# Nanobody Recognition of Excinuclease ABC Subunit C: A Study of Interface Changes

The most distinctive feature of this site was a tryptophan on a helix of the target, with a second tryptophan in the loop just before it. Broad, flat and mostly nonpolar, such side chains offer a binder a large surface to cover. The target was excinuclease ABC subunit C from Sphingomonadaceae, possibly a single domain of it, and the binder was a nanobody. Every structure and every effect on binding described here was computed from models, not measured.

Target sequence: MKRAYLYIMTNKPFGTLYIGMTNTLPARIFQHKNGTGSDFCRKNGLDRLVYIEEYSSPHEAIRREKAMKAWKRRWKTDLIIKANPGWRDLWDDLNA

Starting nanobody: QVQLVESGGGLVQPGGSLRLSCAASGSIFGIISIGWYRQAPGEQRESVASMSVGIITKYADSVKGRFTISRDNAKNTVALQMNSLKPEDTAVYYCHADRYDPGEFTEYWGQGTQVTVSS

Here is the predicted structure of the unmutated complex.
Amino acid sequence: MKRAYLYIMTNKPFGTLYIGMTNTLPARIFQHKNGTGSDFCRKNGLDRLVYIEEYSSPHEAIRREKAMKAWKRRWKTDLIIKANPGWRDLWDDLNA
Amino acid sequence: QVQLVESGGGLVQPGGSLRLSCAASGSIFGIISIGWYRQAPGEQRESVASMSVGIITKYADSVKGRFTISRDNAKNTVALQMNSLKPEDTAVYYCHADRYDPGEFTEYWGQGTQVTVSS
């Protein structure tokens, strides 16, 4: 079963945003939290997972990731606020 | 562009259980949340349960501990398990989804499925 995840990392509510895509969400988020993921996340302390979209096809996730990286910042923060108004770290929900 | 189809409604005795299912078809690109609303006769439509980003669940106070929302990712379906049903749960239950395109939220609704809790 091919699952693909688009996700957003941040350091704090309304903080710096990192958009990524993976087919192994828990493992990839763990890498970001441990500083072995992206250099951008490590250098900017982006260790809070605040948004996830799941797709049944990697192609759809890639398309969404590319589009979202080109969005205005406000469009990205509006999306996060709608889906996760408390800016909760969703890591605990993944491991519950 | 998104079609939502509910199933699983019916008549059940108080204390019984039902499982509602919502299948999403068409383009599910950009769907950020999916959930259930209900409307009893003479009442306003109210949120029952929702799942945002596939993981954040919220429940109306009146159903907490009795209803559980879940996903079946293999079939692009969302289910509502309803246990310990009461007459006051009698309503038409609607599947609902939010789609986000930049600067715009769009809502989708199913046609509804009747749930009746009666002796």

Residues are numbered sequentially along each chain. In the starting model, the binder's Tyr100, in CDR3, covered target Trp71, Trp75 and Leu79, and Pro102 lay against the same two tryptophans. CDR1 placed Phe29 on target Tyr55, Arg63 and Arg64, and Ile32 on Leu79 and Lys82. In CDR2, Ile55 filled a nonpolar patch around target Leu90 and Leu94. In the framework, Arg71 formed a salt bridge with target Glu54, and Asn73 hydrogen-bonded to Arg3 and Glu54. Each mutant below was compared with the baseline, meaning the best design up to that point.

1. Let's talk about threonine in place of Val53, in CDR2. It was predicted to leave binding about the same, and the baseline stayed. Val53 had rested on target Tyr51 and Ile52. Thr53 kept Ile52, added Glu53 and hydrogen-bonded to the backbone of Ile52, while contacts from Ile32 to Lys82 and from Ile56 to Asn84 were lost. The polar gain was probably offset by these losses.

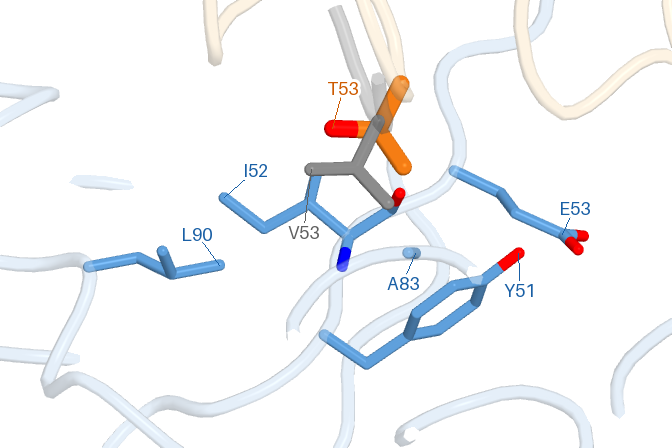
Threonine in place of Val53, with target Tyr51, Ile52, Glu53, Ala83 and Leu90; the old side chain is gray, the new one orange and the target blue. Only one of the repeated predictions is pictured each time, with dashes for its possible hydrogen bonds; only those that persist from model to model count as bonds in the text.

2. Mutant leucine in place of Ile55 (CDR2) with tryptophan in place of Phe105 (CDR3): predicted target binding diminished, and the baseline stayed. Ile55 had packed against target Leu90, Asp93 and Leu94, and Phe105 against Lys82. Neither new side chain could be placed reliably. Both changes kept the nonpolar character, so the contacts don't explain the loss.

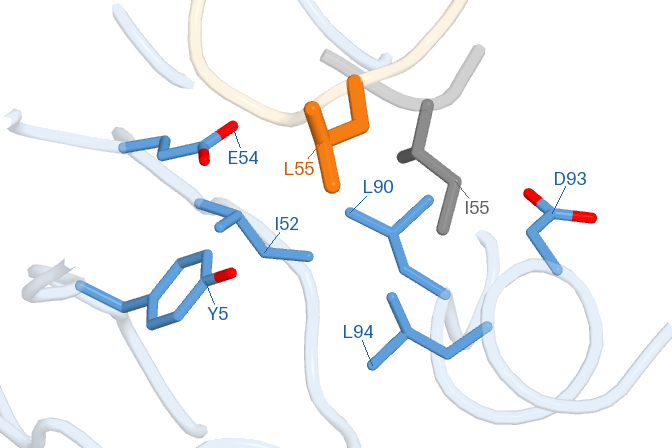
Leucine in place of Ile55, near target Leu90, Asp93 and Leu94.

3. It was arginine in place of Tyr100, in CDR3, whose consequences came next: binding was predicted to worsen, and the baseline stayed. Tyr100 had covered target Trp71, Trp75 and Leu79, its side chain hydrogen-bonding to the backbone of Trp75 and its own backbone to Arg64. The model gave no dependable position for Arg100. A likely reason is that it brought a positive charge close to target Arg64.

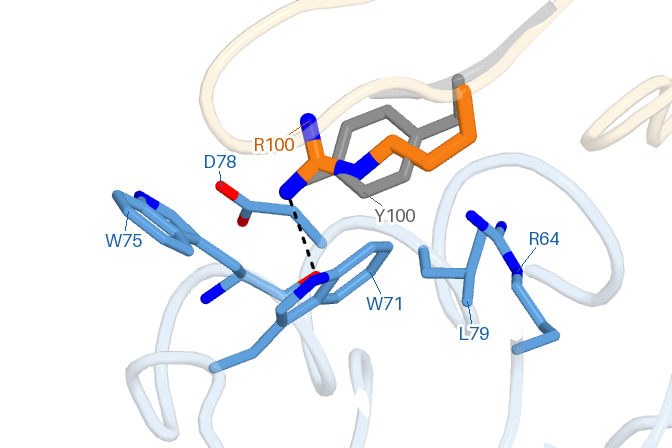
Arginine in place of Tyr100, near target Arg64, Trp71, Trp75, Asp78 and Leu79.

4. For the binder carrying glutamine in place of Gly30 (CDR1) and lysine in place of Ile55 (CDR2), association with the target was predicted to be disfavored relative to the baseline, which stayed. Gly30 had offered a backbone hydrogen bond to target Tyr55, and Ile55 had sat on Leu90, Asp93 and Leu94. The new contacts were unresolved. Lysine's charge probably suited the two leucines poorly, even with Asp93 nearby.

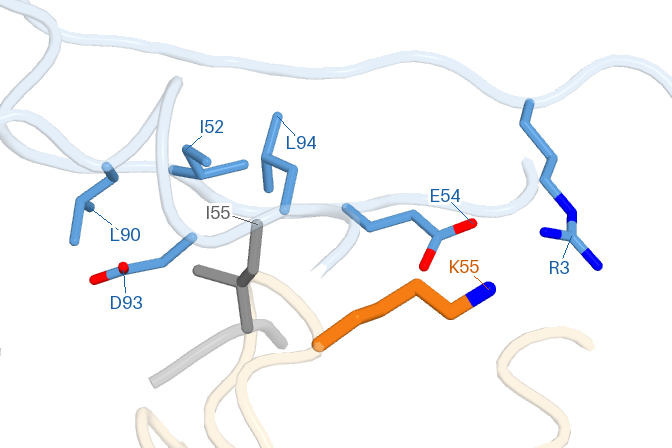
Lysine in place of Ile55, near target Leu90, Asp93 and Leu94.

5. Under glutamate in place of Ile32 (CDR1) and asparagine in place of Tyr100 (CDR3), binding to the target was predicted to be far worse, and the baseline stayed. Ile32 had lain on target Leu79 and Lys82, while Tyr100 had covered the tryptophans. The modelled positions of both replacements were uncertain. Asparagine, small and polar, probably could not replace the tyrosine ring; the share due to Glu32 is unknown.

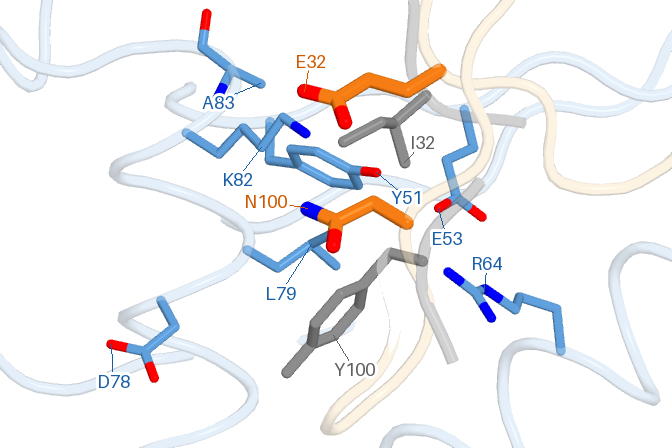
Asparagine in place of Tyr100 and glutamate in place of Ile32, near target Arg64, Leu79 and Lys82.

6. Tyrosine in place of Ser52 (CDR2) with proline in place of Asp98 (CDR3) was predicted to be unfavorable for binding, and the baseline stayed. Ser52 had touched target Ala83, and Asp98 had only grazed Lys82. No trustworthy contacts emerged for either newcomer. Tyrosine was perhaps too bulky for a place that had held a small serine.

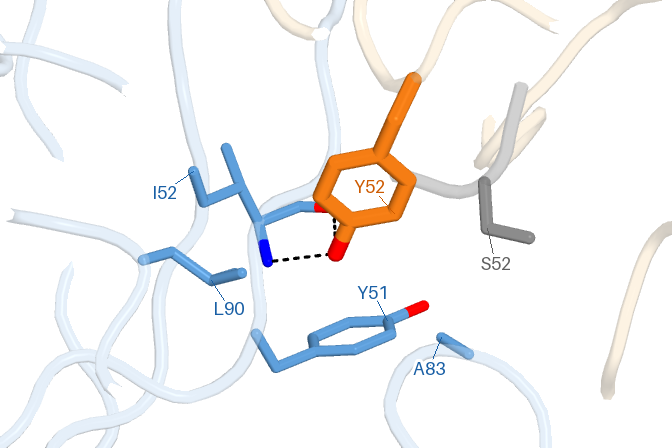
Tyrosine in place of Ser52, near target Tyr51, Ile52, Ala83 and Leu90.

7. Let's talk about methionine in place of Gly30 (CDR1) and valine in place of Tyr100 (CDR3). Together they were predicted to hurt binding badly, and the baseline stayed. Gly30 had bonded through its backbone to target Tyr55, and Tyr100 had spanned Trp71, Trp75 and Leu79. The new arrangement could not be modelled with confidence. Valine probably offered too little surface to cover the tryptophans.

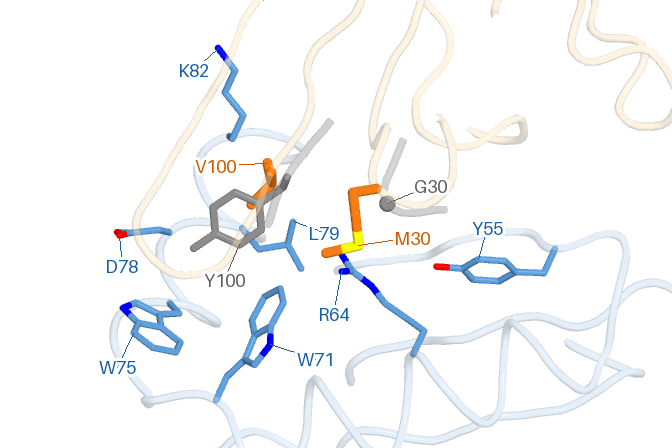
Valine in place of Tyr100 and methionine in place of Gly30, near target Tyr55, Arg64, Trp71 and Trp75.

8. Mutant isoleucine in place of Tyr100 with leucine in place of Gly103, both in CDR3: predicted target binding was greatly diminished, and the baseline stayed. Tyr100 had contributed its ring and a side-chain hydrogen bond to the backbone of target Trp75, which Gly103 made only slight contact with. The altered loop had no reliable pose. Isoleucine has no polar group to restore that hydrogen bond, a plausible part of the loss.

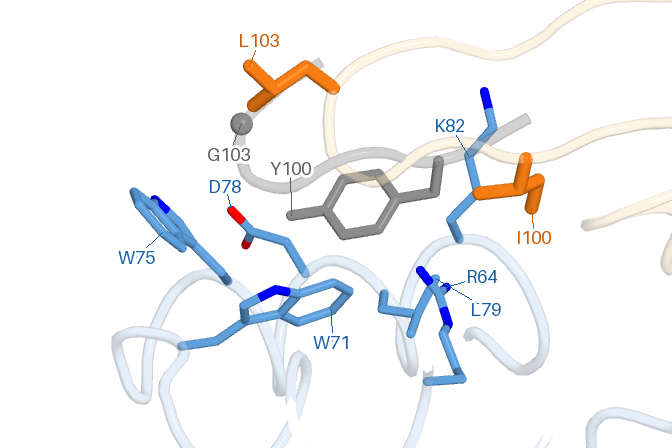
Isoleucine in place of Tyr100 and leucine in place of Gly103, near target Trp71, Trp75 and Leu79.

9. It was isoleucine in place of Tyr100 with leucine in place of Pro102, again in CDR3, whose effect was examined next: binding was predicted to worsen, and the baseline stayed. Both original residues had rested on target Trp71 and Trp75. Where the replacements settled remained unclear. The loss of tyrosine's aromatic ring probably contributed, though the pair cannot be separated.

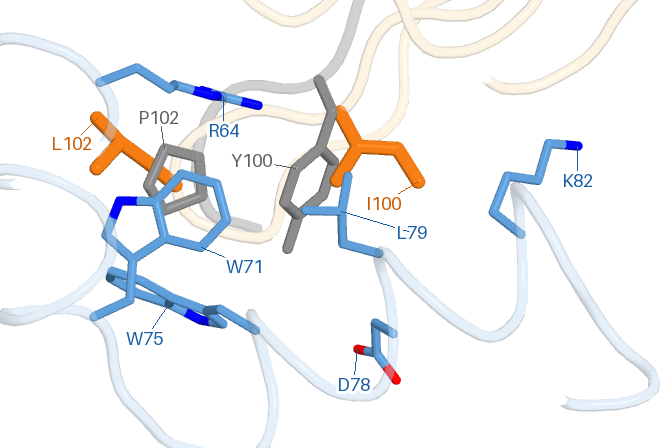
Isoleucine in place of Tyr100 and leucine in place of Pro102, near target Trp71 and Trp75.

10. For the binder carrying methionine in place of Tyr100 and proline in place of Gly103, both in CDR3, association with the target was predicted to be favored over the baseline, and this mutant replaced it. Met100 kept the backbone hydrogen bond to target Arg64 and touched Asp78 and Leu79, but left both tryptophans. Pro103, like Gly103, made only marginal contact with Trp75. Phe105 lost Lys82, while Asp98 gained a salt bridge with it. That attraction of opposite charges may have helped; neither change can be credited alone.

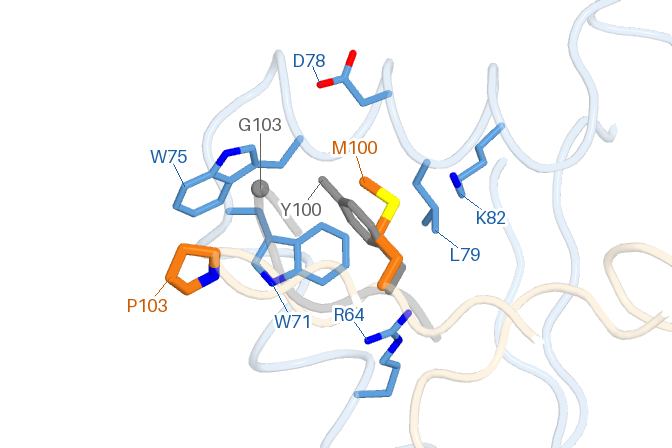
Methionine in place of Tyr100 and proline in place of Gly103, near target Arg64, Trp75, Asp78 and Leu79.

11. Under phenylalanine in place of Val53 (CDR2) and tryptophan in place of Asp101 (CDR3), binding to the target was predicted to be far worse, and the baseline stayed. Val53 had packed on target Tyr51 and Ile52, and Asp101 had formed a salt bridge with Arg64. Neither aromatic replacement had a well-defined pose. Tryptophan, being uncharged, could not maintain the salt bridge, which probably counted against the pair.

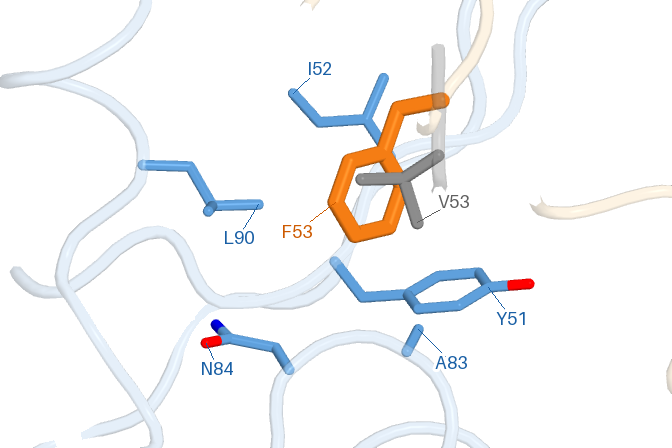
Phenylalanine in place of Val53, near target Tyr51, Ile52, Ala83 and Leu90.

12. Histidine in place of Ile55 (CDR2) with valine in place of Pro102 (CDR3) was predicted to be strongly unfavorable for binding, and the baseline stayed. Ile55 had been touching target Asp93, and Pro102 had lain on Trp71 and Trp75. The replacements' contacts could not be determined. Histidine, more polar than isoleucine, probably fitted less well beside Leu90 and Leu94.

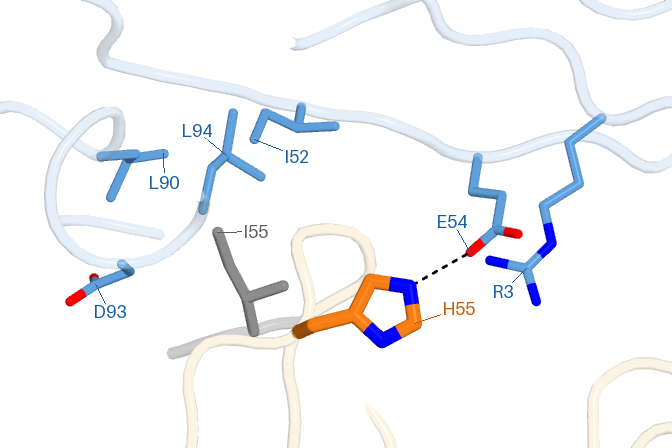
Histidine in place of Ile55, near target Leu90, Asp93 and Leu94.

13. Let's talk about alanine in place of Val53, in CDR2. It was predicted to help binding greatly, and this mutant became the baseline. Ala53 stayed on target Tyr51, reached Ala83 and formed a backbone hydrogen bond with Ile52. Gly54 also bonded to the backbone of Ile52, the side chain of Ser52 to the backbone of Ala83, and Phe105 returned to Lys82. As the only change, alanine can take the credit; its smaller size probably allowed a closer fit.

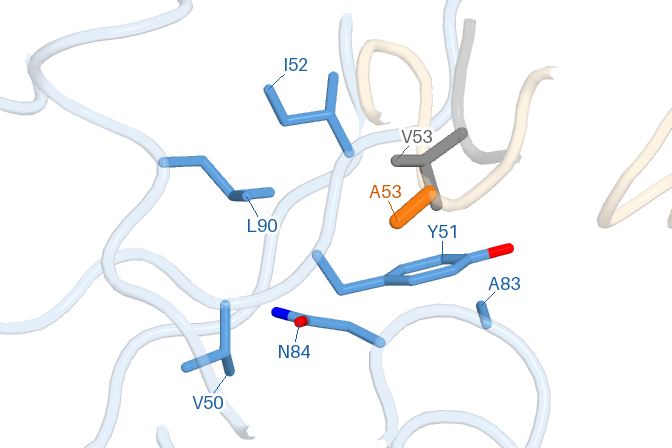
Alanine in place of Val53, near target Tyr51, Ile52 and Ala83.

14. Mutant phenylalanine in place of Ser52 with histidine in place of Lys58, both in CDR2: predicted target binding diminished, and the baseline stayed. Phe52 lay on target Lys82 and Ala83 but lost serine's hydrogen bond to the backbone of Ala83. His58 formed one there instead. Met100 gained both tryptophans, yet Phe29 and Gly30 lost Tyr55. Phenylalanine's bulk may have disturbed the neighboring contacts.

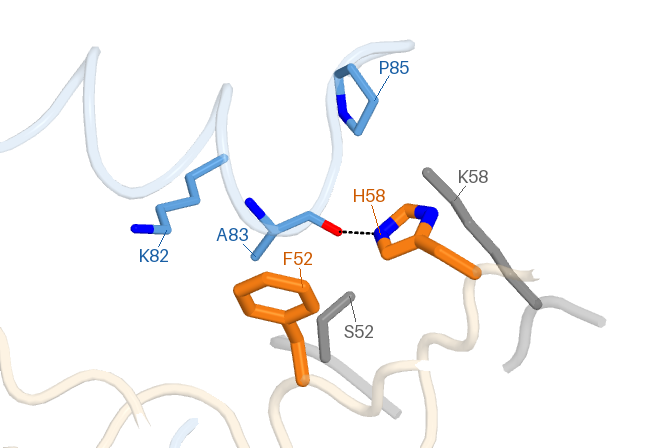
Phenylalanine in place of Ser52 and histidine in place of Lys58, near target Lys82, Ala83 and Pro85.

15. It was tyrosine in place of Met100 with aspartate in place of Pro102, in CDR3, whose consequences followed: binding was predicted to worsen, and the baseline stayed. Tyr100 recovered target Trp71, Trp75 and the hydrogen bond to the latter's backbone, and Asp101 regained its salt bridge with Arg64. Asp102, however, scarcely met Trp71, where Pro102 had covered both tryptophans. A charged side chain was probably a poor substitute on that nonpolar surface.

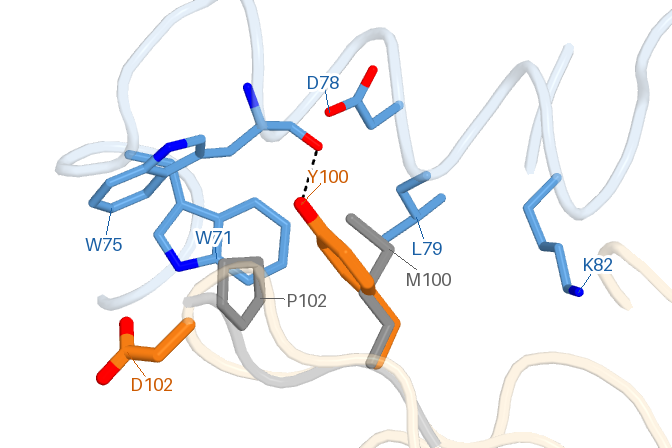
Tyrosine in place of Met100 and aspartate in place of Pro102, near target Trp71, Trp75 and Leu79.

16. For the binder carrying leucine in place of Phe29 (CDR1) and aspartate in place of Ser52 (CDR2), association with the target was predicted to be strongly disfavored relative to the baseline, which stayed. Leu29 kept target Tyr55 and Arg64 but lost Arg63. Asp52 gave up the hydrogen bond to Ala83 and nearly all contact with it. Leucine's lack of an aromatic ring to set against the arginines may have contributed.

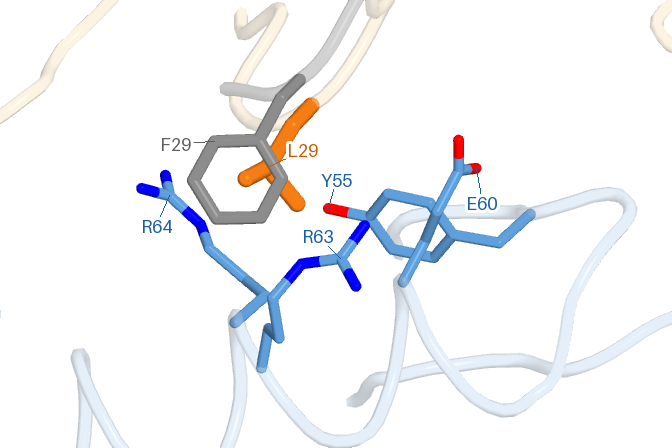
Leucine in place of Phe29, near target Tyr55, Arg63 and Arg64.

17. Under phenylalanine in place of Met100 and glutamate in place of Pro102, in CDR3, binding to the target was predicted to be worse, and the baseline stayed. Phe100 reached target Trp71, Trp75 and Leu79 and kept the backbone bond to Arg64. Glu102 stayed on both tryptophans and hydrogen-bonded to Trp71. These contacts looked richer than before, so they don't explain the loss.

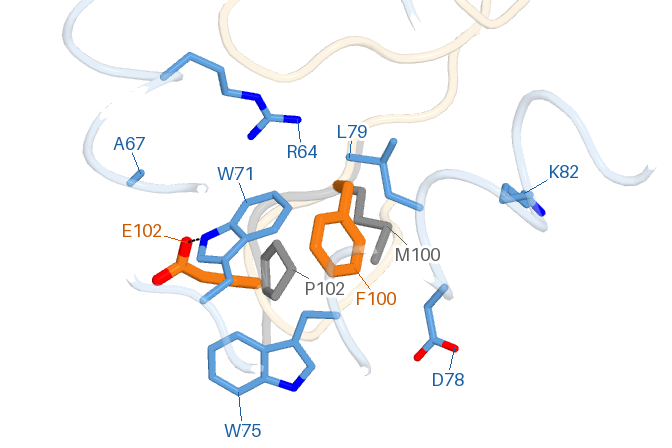
Phenylalanine in place of Met100 and glutamate in place of Pro102, near target Arg64, Trp71 and Trp75.

18. Phenylalanine in place of Gly30 (CDR1) with aspartate in place of Ser52 (CDR2) was predicted to be highly unfavorable for binding, and the baseline stayed. Phe30 lay on target Arg64 but lost glycine's backbone hydrogen bond to Tyr55. Asp52 still touched Ala83, without serine's hydrogen bond to its backbone. The loss of these two polar contacts probably outweighed the added ring.

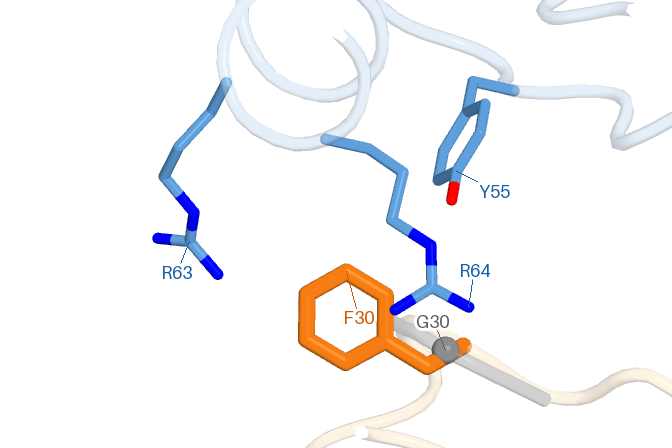
Phenylalanine in place of Gly30, near target Tyr55, Arg63 and Arg64.

19. Let's talk about tyrosine in place of Phe29 (CDR1) and tyrosine in place of Met100 (CDR3). Together they were predicted to help binding, and this mutant became the baseline. Tyr29 kept target Arg63 and Arg64 but left Tyr55. Tyr100 retained the backbone bond to Arg64, covered Trp71, Trp75 and Leu79, and hydrogen-bonded to the backbone of Trp75. Tyrosine's mix of ring and hydroxyl probably suited the tryptophan site, though the pair was not separated.

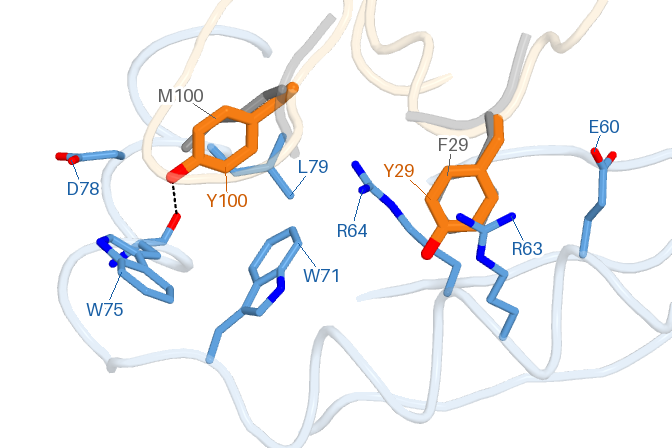
Tyrosine in place of Met100 and tyrosine in place of Phe29, near target Arg63, Arg64, Trp71 and Trp75.

This last mutant was the best overall, predicted to bind far better than the starting nanobody. It carried Tyr29, Ala53, Tyr100 and Pro103.

Final nanobody: QVQLVESGGGLVQPGGSLRLSCAASGSIYGIISIGWYRQAPGEQRESVASMSAGIITKYADSVKGRFTISRDNAKNTVALQMNSLKPEDTAVYYCHADRYDPPEFTEYWGQGTQVTVSS

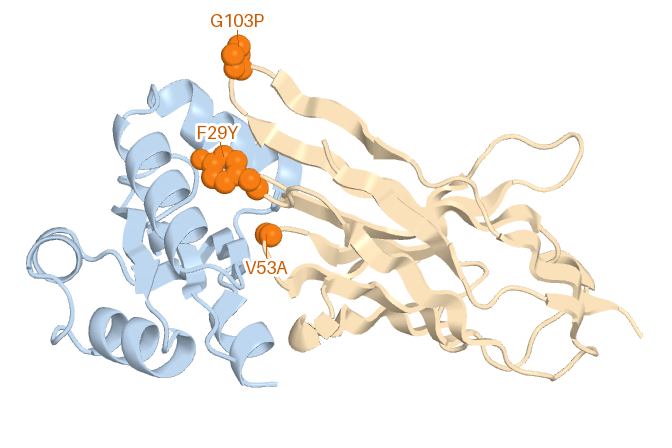
The whole final complex, with the target pale blue, the binder pale orange and the side chains that differ from the start shown as orange spheres.

What does this target want from a binder? At position 100, the predictions favor a large side chain that can cover Trp71, Trp75 and Leu79. Tyrosine adds a hydrogen bond, and methionine also served alongside Pro103. Arginine lost on its own; asparagine, valine and isoleucine lost only in pairs, so their share is less certain. Proline is the safest choice at 102, since leucine, valine, aspartate and glutamate all appeared in losing pairs.

The clearest lesson is at position 53, where alanine alone brought a large predicted gain and threonine alone brought none. Small residues also seem to suit the neighboring positions: serine at 52, bonded to Ala83, and glycine at 30, bonded to Tyr55. Bulkier replacements at both, and aspartate at 52, lost in every pair tried.

Isoleucine is favored at 55, against Leu90 and Leu94, and at 32, against Leu79 and Lys82; charged replacements there fared poorly, though never alone. An aromatic residue at 29 suits Arg63 and Arg64. Acidic residues at 98 and 101 can pair with Lys82 and Arg64, and replacing either is best avoided, with the caution that each was tested only alongside another change.